Shaping a minibinder against L-rhamnose mutarotase

An isoleucine stands out from the helical site targeted here on Photobacterium L-rhamnose mutarotase, a surface otherwise dominated by alanines and polar side chains. The binder is a 74-residue miniprotein that approaches it with two helices. Every structure and binding verdict below comes from computation, not experiment.

Target sequence: MKIFTKVLKINEHFNASEYIKAHQPENMWPENVAALAEIEVLDMELYLHDDTIIMTMITSDDFNHDIAMAKLATLPRQAEWEAYVAQFQGADKNQSAKDKWQPLERIYHFKTCQEFLN

Starting binder: DDPEDFARNAQRFFASTIRRLLELLEETDDEEERAQILALLVAAAGRLMEYSEDGDDEETEELLDRVIDALEEQ

The predicted pose of the binder on its target:
């Protein structure tokens, strides 16, 4: 199991109510859910705090992040989904999804510390 | 909901995907992963061409030429 944590900085054009609504189960596109499962995403959560959206993504052990994200882009309706949510994110039309989401540096990992002490 | 804006967003989306895949191809030594990247390049190039308009994007043509070059290198 691998864990990825990313951040998206929002701006004055961000439409929080529409963005949150788009991610509710009754509004979420089935094609995006299927595409995430296809690339072996096991779980994904989004959190909104101040001017920041935080994503956590849990994946299989064999997950190659960059290849998997490129594969996601080619799956059914994923270009449409990205364009749809970009309206609410206030994203620059020239920015890619990769450029919008920045990885967070993990500065502490309890299990690694436990393993080191053994 | 503007169809023209939608097509432009899709164009940028697939162009960005292709650029990333070309970078990954240069960084990847594993033959199975390289084969996956090449297959994804073909898929993304096909989608980019679906959203491209006649004679309006020199950058798209250059990007597709890079994909062809990468495929011919195999």
């Amino acid at each position: 199991m691998k864990i990825f944590t990313k951040v998206l900085k929002i701006n004055e054009h961000f439409n929080a109510s529409e963005y949150i609504k788009a991610h509710q189960p009754e509004n979420m596109w089935p094609e995006n859910v299927a595409a995430l499962a296809e690339i072996e995403v096991l779980d994904m959560e989004l959190y909104l705090h101040d001017d920041t959206i935080i994503m956590t993504m849990i994946t299989s052990d064999d997950f190659n992040h960059d290849i998997a994200m490129a594969k996601l882009a080619t799956l059914p309706r994923q270009a449409e989904w990205e364009a749809y949510v970009a309206q609410f994110q206030g994203a620059d039309k020239n920015q890619s999804a990769k450029d919008k989401w920045q990885p967070l540096e993990r500065i502490y990992h309890f299990k690694t510390c436990q393993e080191f002490l053994n | 909901d503007d169809p023209e804006d939608f097509a432009r967003n899709a164009q940028r989306f697939f162009a960005s995907t292709i650029r990333r895949l070309l970078e990954l191809l240069e960084e990847t030594d594993d033959e199975e992963e390289r084969a996956q990247i090449l297959a994804l390049l073909v898929a993304a190039a096909g989608r980019l061409m679906e959203y491209s308009e006649d004679g309006d994007d020199e950058e798209t043509e250059e990007l597709l030429d890079r994909v062809i070059d990468a495929l011919e290198e195999q």

Each step mutates the baseline, meaning the best design so far, and is compared with it. Mutations carry forward only when a step sets a new baseline. Residues belong to the binder unless marked as the target's.

1. What does N9M + L21W do, when N9 in the first helix only grazes target A83 and K93, and L21 rests on target A70? Prediction: the variant is predicted to bind far worse. It has no reliable pose, so there are no new contacts to inspect. Tryptophan may be too bulky beside target A70, but this step cannot separate the mutations.

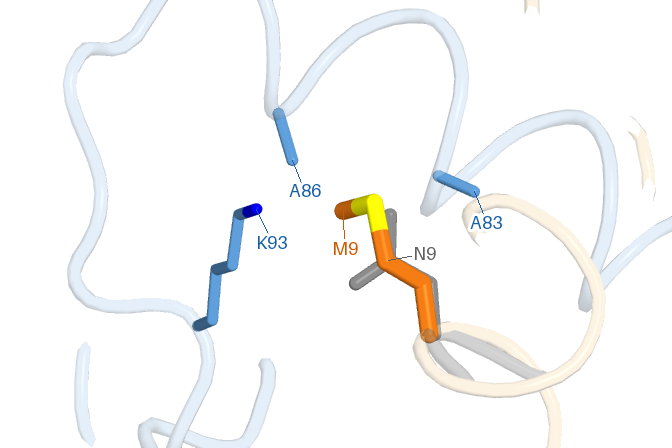
N9M, overlaid on the baseline pose, with the old side chain gray, the new one orange and target A83, A86 and K93 blue. Here and below, any dashes link polar atoms that lie close in one sampled model; a bond that most other predictions lack is treated as absent in the text.

2. F13 lies against target A73, Q78, A79 and E82, F14 against target A79, and L21 against target A70. How does F13Y + F14H + L21N fare? Prediction: it is computed to be strongly unfavorable, with no dependable placement on the target. All three replacements add polar groups, which are probably costly to bury against alanine methyls.

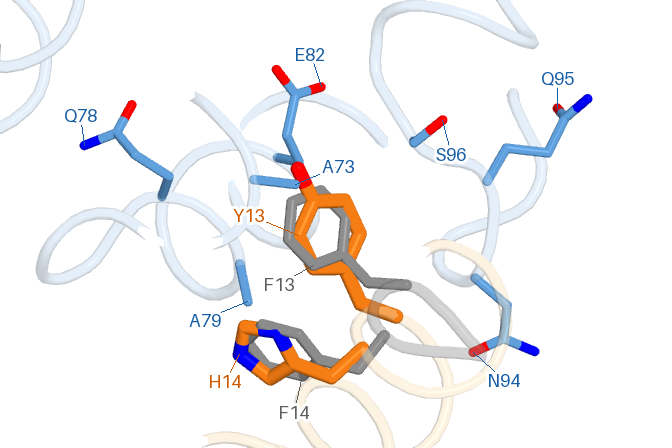
F13Y and F14H near target A73, Q78, A79 and E82.

3. What follows from A10I + F14Y, given that A10 has no steady partner and F14 touches target A79? Prediction: this design is predicted to bind better and becomes the baseline. I10 reaches target A79 and E80, while Y14 keeps the old ring's contact. The larger isoleucine plausibly fills a gap, though tyrosine may also contribute.

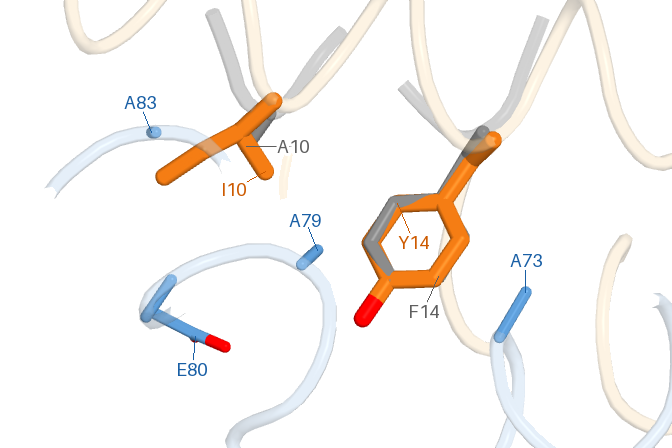
A10I and F14Y beside target A73, A79, E80 and A83.

4. In the second helix, E33 hydrogen-bonds to target N64, both E33 and I37 meet target I67, and R47 brushes target T74, L75 and P76. What about E33D + I37M + R47I? Prediction: the trio is predicted to bind much worse. No trustworthy pose emerges, so one can only guess that the shorter aspartate falls short of target N64, or that the fit around target I67 suffers.

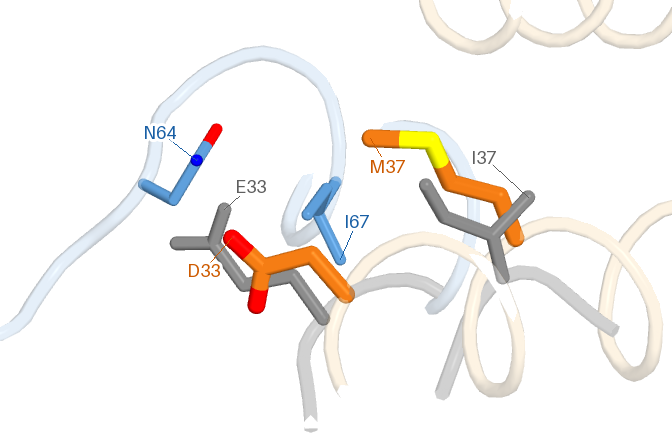
E33D and I37M with target N64 and I67.

5. How does F13R + Y14L + L40W compare, where F13 covers target A73, A79 and E82, Y14 touches target A79, and L40 leans on target K71? Prediction: it is computed to be unfavorable. R13 meets target E82 and A83, L14 retains target A79, and W40 spreads over target I67, K71 and T74. The binder shifts, gaining a salt bridge from R47 to target E80 but losing contacts from T17, L24 and E33. Those losses, and R13's positive charge near target K100, may outweigh the gains.

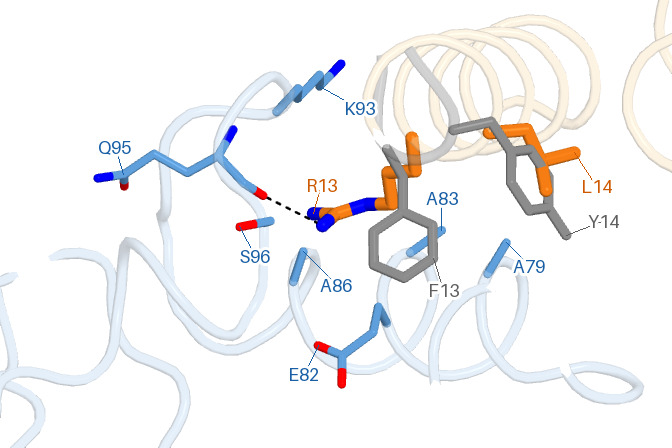
F13R and Y14L near target A79, E82 and A83.

6. Y14 sits on target A79, T17 on target A70 and A73, and Q36 on target I67. What happens with Y14V + T17L + Q36Y? Prediction: the result is predicted to bind far worse and cannot be placed reliably. Leucine or tyrosine might crowd the target helix, but there are no contacts to confirm it.

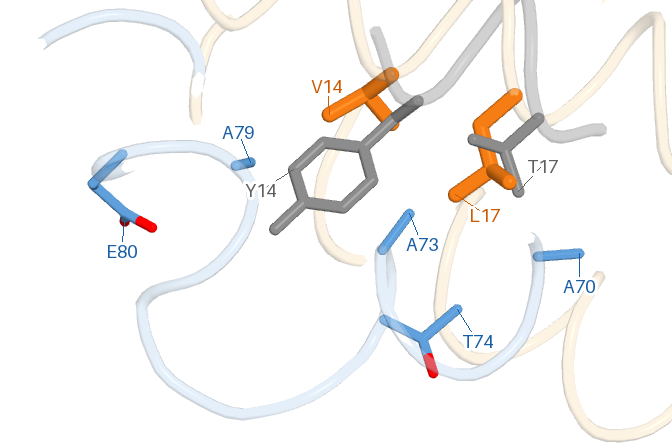
Y14V and T17L facing target A70, A73, T74 and A79.

7. What is the effect of F6M + N9M, with F6 against target A83 and Y84, and N9 lacking a steady contact? Prediction: the pair is computed to be favorable and joins the baseline. Both methionines settle on target A83, although the contact with target Y84 goes. Flexible nonpolar chains likely wrap this alanine well. N9M's presence here also casts suspicion on L21W in step 1.

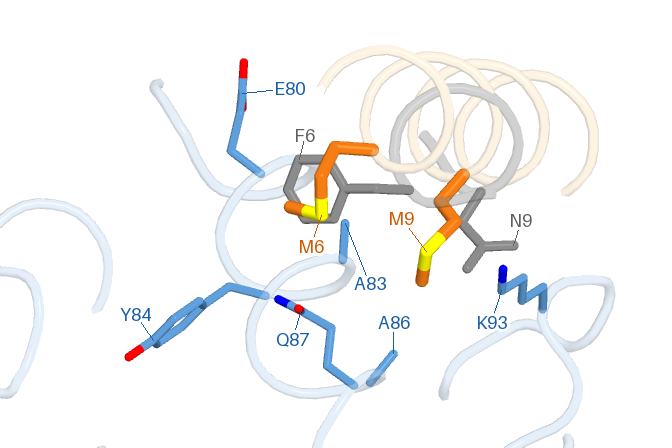
F6M and N9M around target A83, Y84 and A86.

8. D1, in the terminal loop, has no steady partner, S16 skims target S96, and A43 rests on target T74. Where does D1S + S16D + A43S lead? Prediction: to a new baseline, predicted to bind better. S1 hydrogen-bonds to target Q87, D16 fits against target S96, and R12 gains target N94. These additions along a polar edge may more than repay S43's looser contact with target T74.

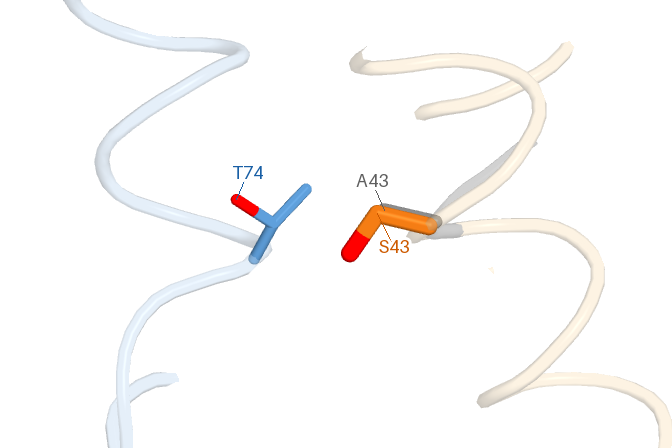
A43S next to target T74.

9. How does the binder respond to R12Q + L24H, when R12 lies along target N94 and L24 covers target D66 and I67? Prediction: the change is computed to be highly unfavorable. Q12 finds no lasting partner, and H24 keeps only target I67. Glutamine's shorter reach or histidine's polarity beside a hydrophobic residue could be responsible.

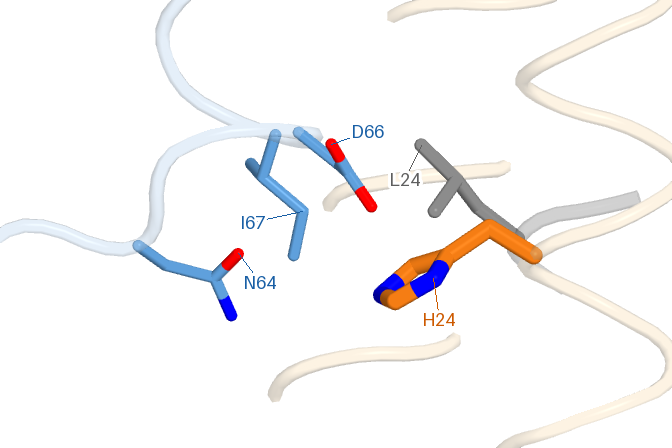
L24H beside target N64, D66 and I67.

10. I10 contacts target A79 and E80, and F13 contacts target A73, A79 and E82. What does I10S + F13E bring? Prediction: this variant is predicted to bind much worse. S10 nearly loses contact, and R12 leaves target N94. E13 touches target A79, E82 and S96 and hydrogen-bonds to the backbone of target A97, which apparently cannot make up for the lost nonpolar cover.

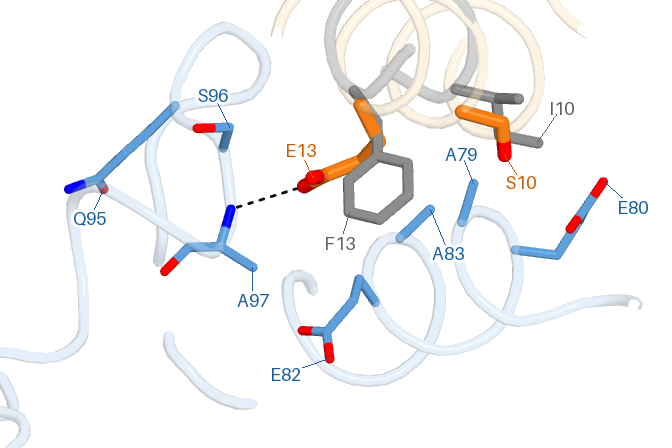
I10S and F13E among target A79, E80, E82, S96 and A97.

11. And I10V + Y51H, with I10 again on target A79 and E80, and Y51 hydrogen-bonded to target E80? Prediction: it is predicted to bind about as well, so the baseline stands. V10 keeps the same partners, suggesting that a smaller branched chain suffices. H51 only grazes target E80, and R47 loses its salt bridge there. A new bridge from E23 to target K98, plus contact between M6 and target Y84, may compensate.

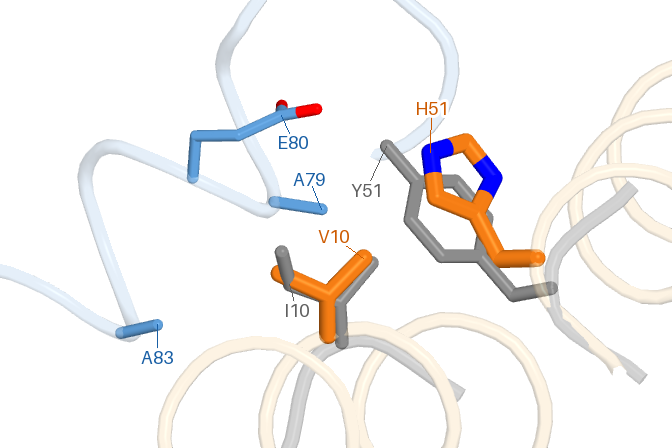
I10V and Y51H with target A79, E80 and A83.

12. Y14 meets target A79, D16 meets target S96, and R20 forms a salt bridge with target D66 while near the like-charged target K98. What comes of Y14W + D16A + R20M? Prediction: the combination is computed to be very unfavorable. W14 spans target A73, T74 and A79, and M20 reaches target A70 and K98. However, A16 nearly leaves target S96, T17 loses target A73, and both D5 and position 20 lose salt bridges. The large indole may disturb its neighbors' fit.

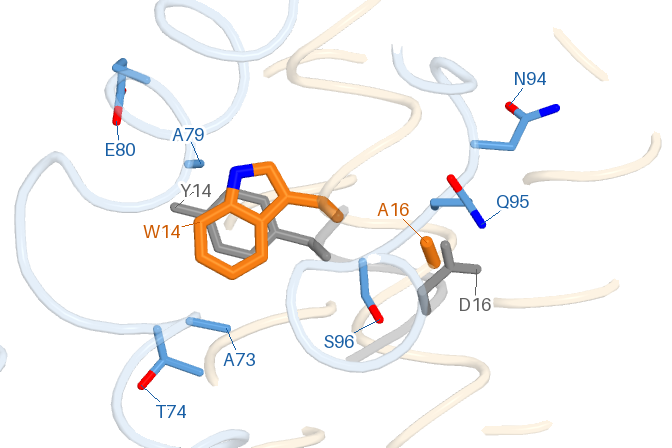
Y14W and D16A near target A73, T74, A79 and S96.

13. What should we expect of S1R + D16P + Y51S, where S1 and Y51 hydrogen-bond to target Q87 and E80 respectively, and D16 touches target S96? Prediction: it is predicted to bind far worse. R1 merely brushes its partner, P16 and S51 disengage, and D5 and R47 lose salt bridges. Proline lacks the backbone hydrogen a helix needs, making it a likely, though unproven, cause.

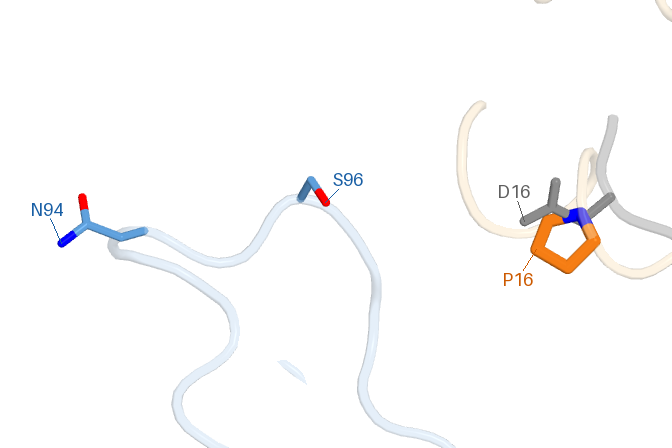
D16P beside target N94 and S96.

14. R12 lies against target N94, Y14 against target A79, and Y51 hydrogen-bonds to target E80. How does R12K + Y14I + Y51F turn out? Prediction: it is computed to be roughly neutral and is not kept. K12 adds a hydrogen bond to the backbone of target N94, I14 holds target A79, and F51 scarcely reaches target E80. Neither tyrosine seems essential, although gains and losses could be cancelling.

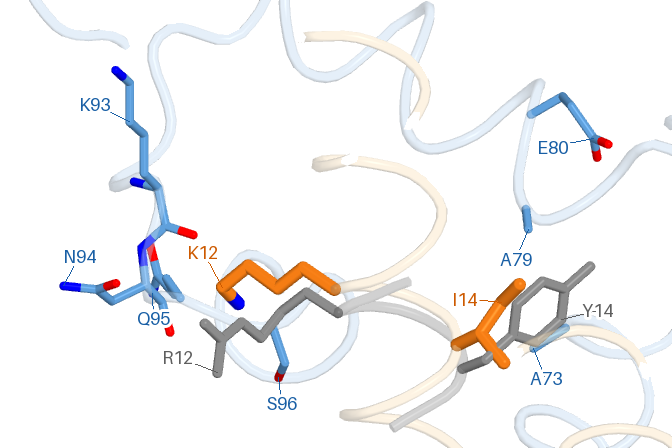
R12K and Y14I with target A79, K93 and N94.

15. What does F13L + R20D + Q36E do, with F13 on target A73, A79 and E82, R20 paired with target D66 near target K98, and Q36 on target I67? Prediction: the design is predicted to bind better and takes over as baseline. L13 keeps only target A79, D20 grazes target K98, E36 stays on target I67, and M9 gains target A86. Salt bridges at positions 5 and 20 disappear, so contacts alone explain little. Relief of repulsion with target K98 is one possibility.

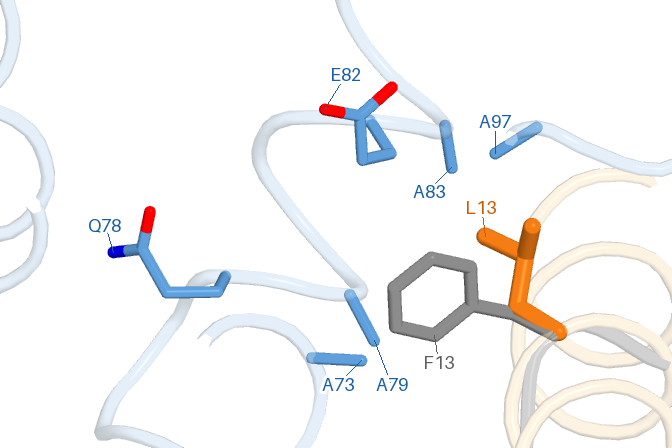
F13L among target A73, Q78, A79 and E82.

16. M6 rests on target A83 and L40 on target K71. What is the verdict on M6I + L40Q? Prediction: the pair is computed to be strongly unfavorable. I6 only skims target A83 and Q87. Q40 hydrogen-bonds to the target backbone at I67 and K71, while E36 loses target I67. The new bonds may not repay stripping water from glutamine, and branched isoleucine may lack methionine's reach.

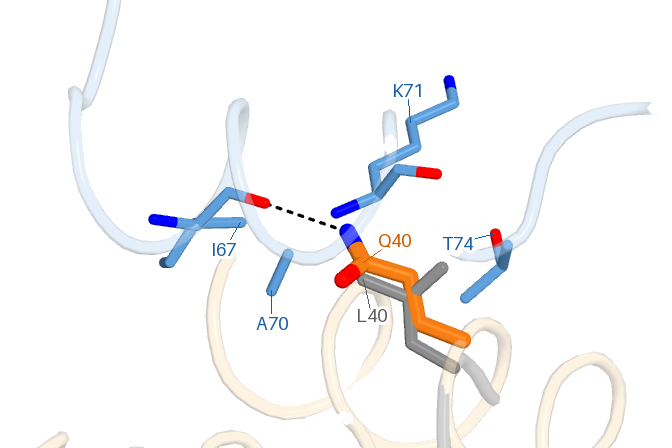
L40Q beside target I67, A70, K71 and T74.

The best design comes from step 15 and is predicted to bind far better than the start. It carries D1S + F6M + N9M + A10I + F13L + F14Y + S16D + R20D + Q36E + A43S.

Final binder: SDPEDMARMIQRLYADTIRDLLELLEETDDEEERAEILALLVSAAGRLMEYSEDGDDEETEELLDRVIDALEEQ

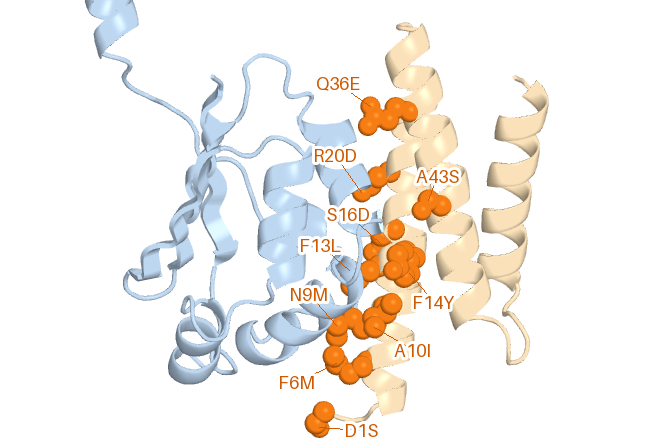
The final complex, with the target pale blue, the binder pale orange and side chains changed from the start as orange spheres.

Because mutations always came in groups, preferences at single positions remain inferences. The predictions favor nonpolar cover over target A79, A83 and A86: methionines at binder positions 6 and 9, isoleucine or valine at 10, leucine at 13, and tyrosine or isoleucine at 14. They also favor keeping T17 and L21 on target A70, L40 on target K71, and L24 and I37 around target I67, where E36 also lies.

At the edges, the predictions favor polar partners: E33 for target N64, a long basic side chain at 12 for the target backbone around K93 and N94, and aspartates at 16 and 20 near target S96 and K98. Y51's hydrogen bond to target E80 appears dispensable. They disfavor combinations that put charge at 13, polar residues at 10, 21, 24 or 40, tryptophan at 14, 21 or 40, or proline within the first helix.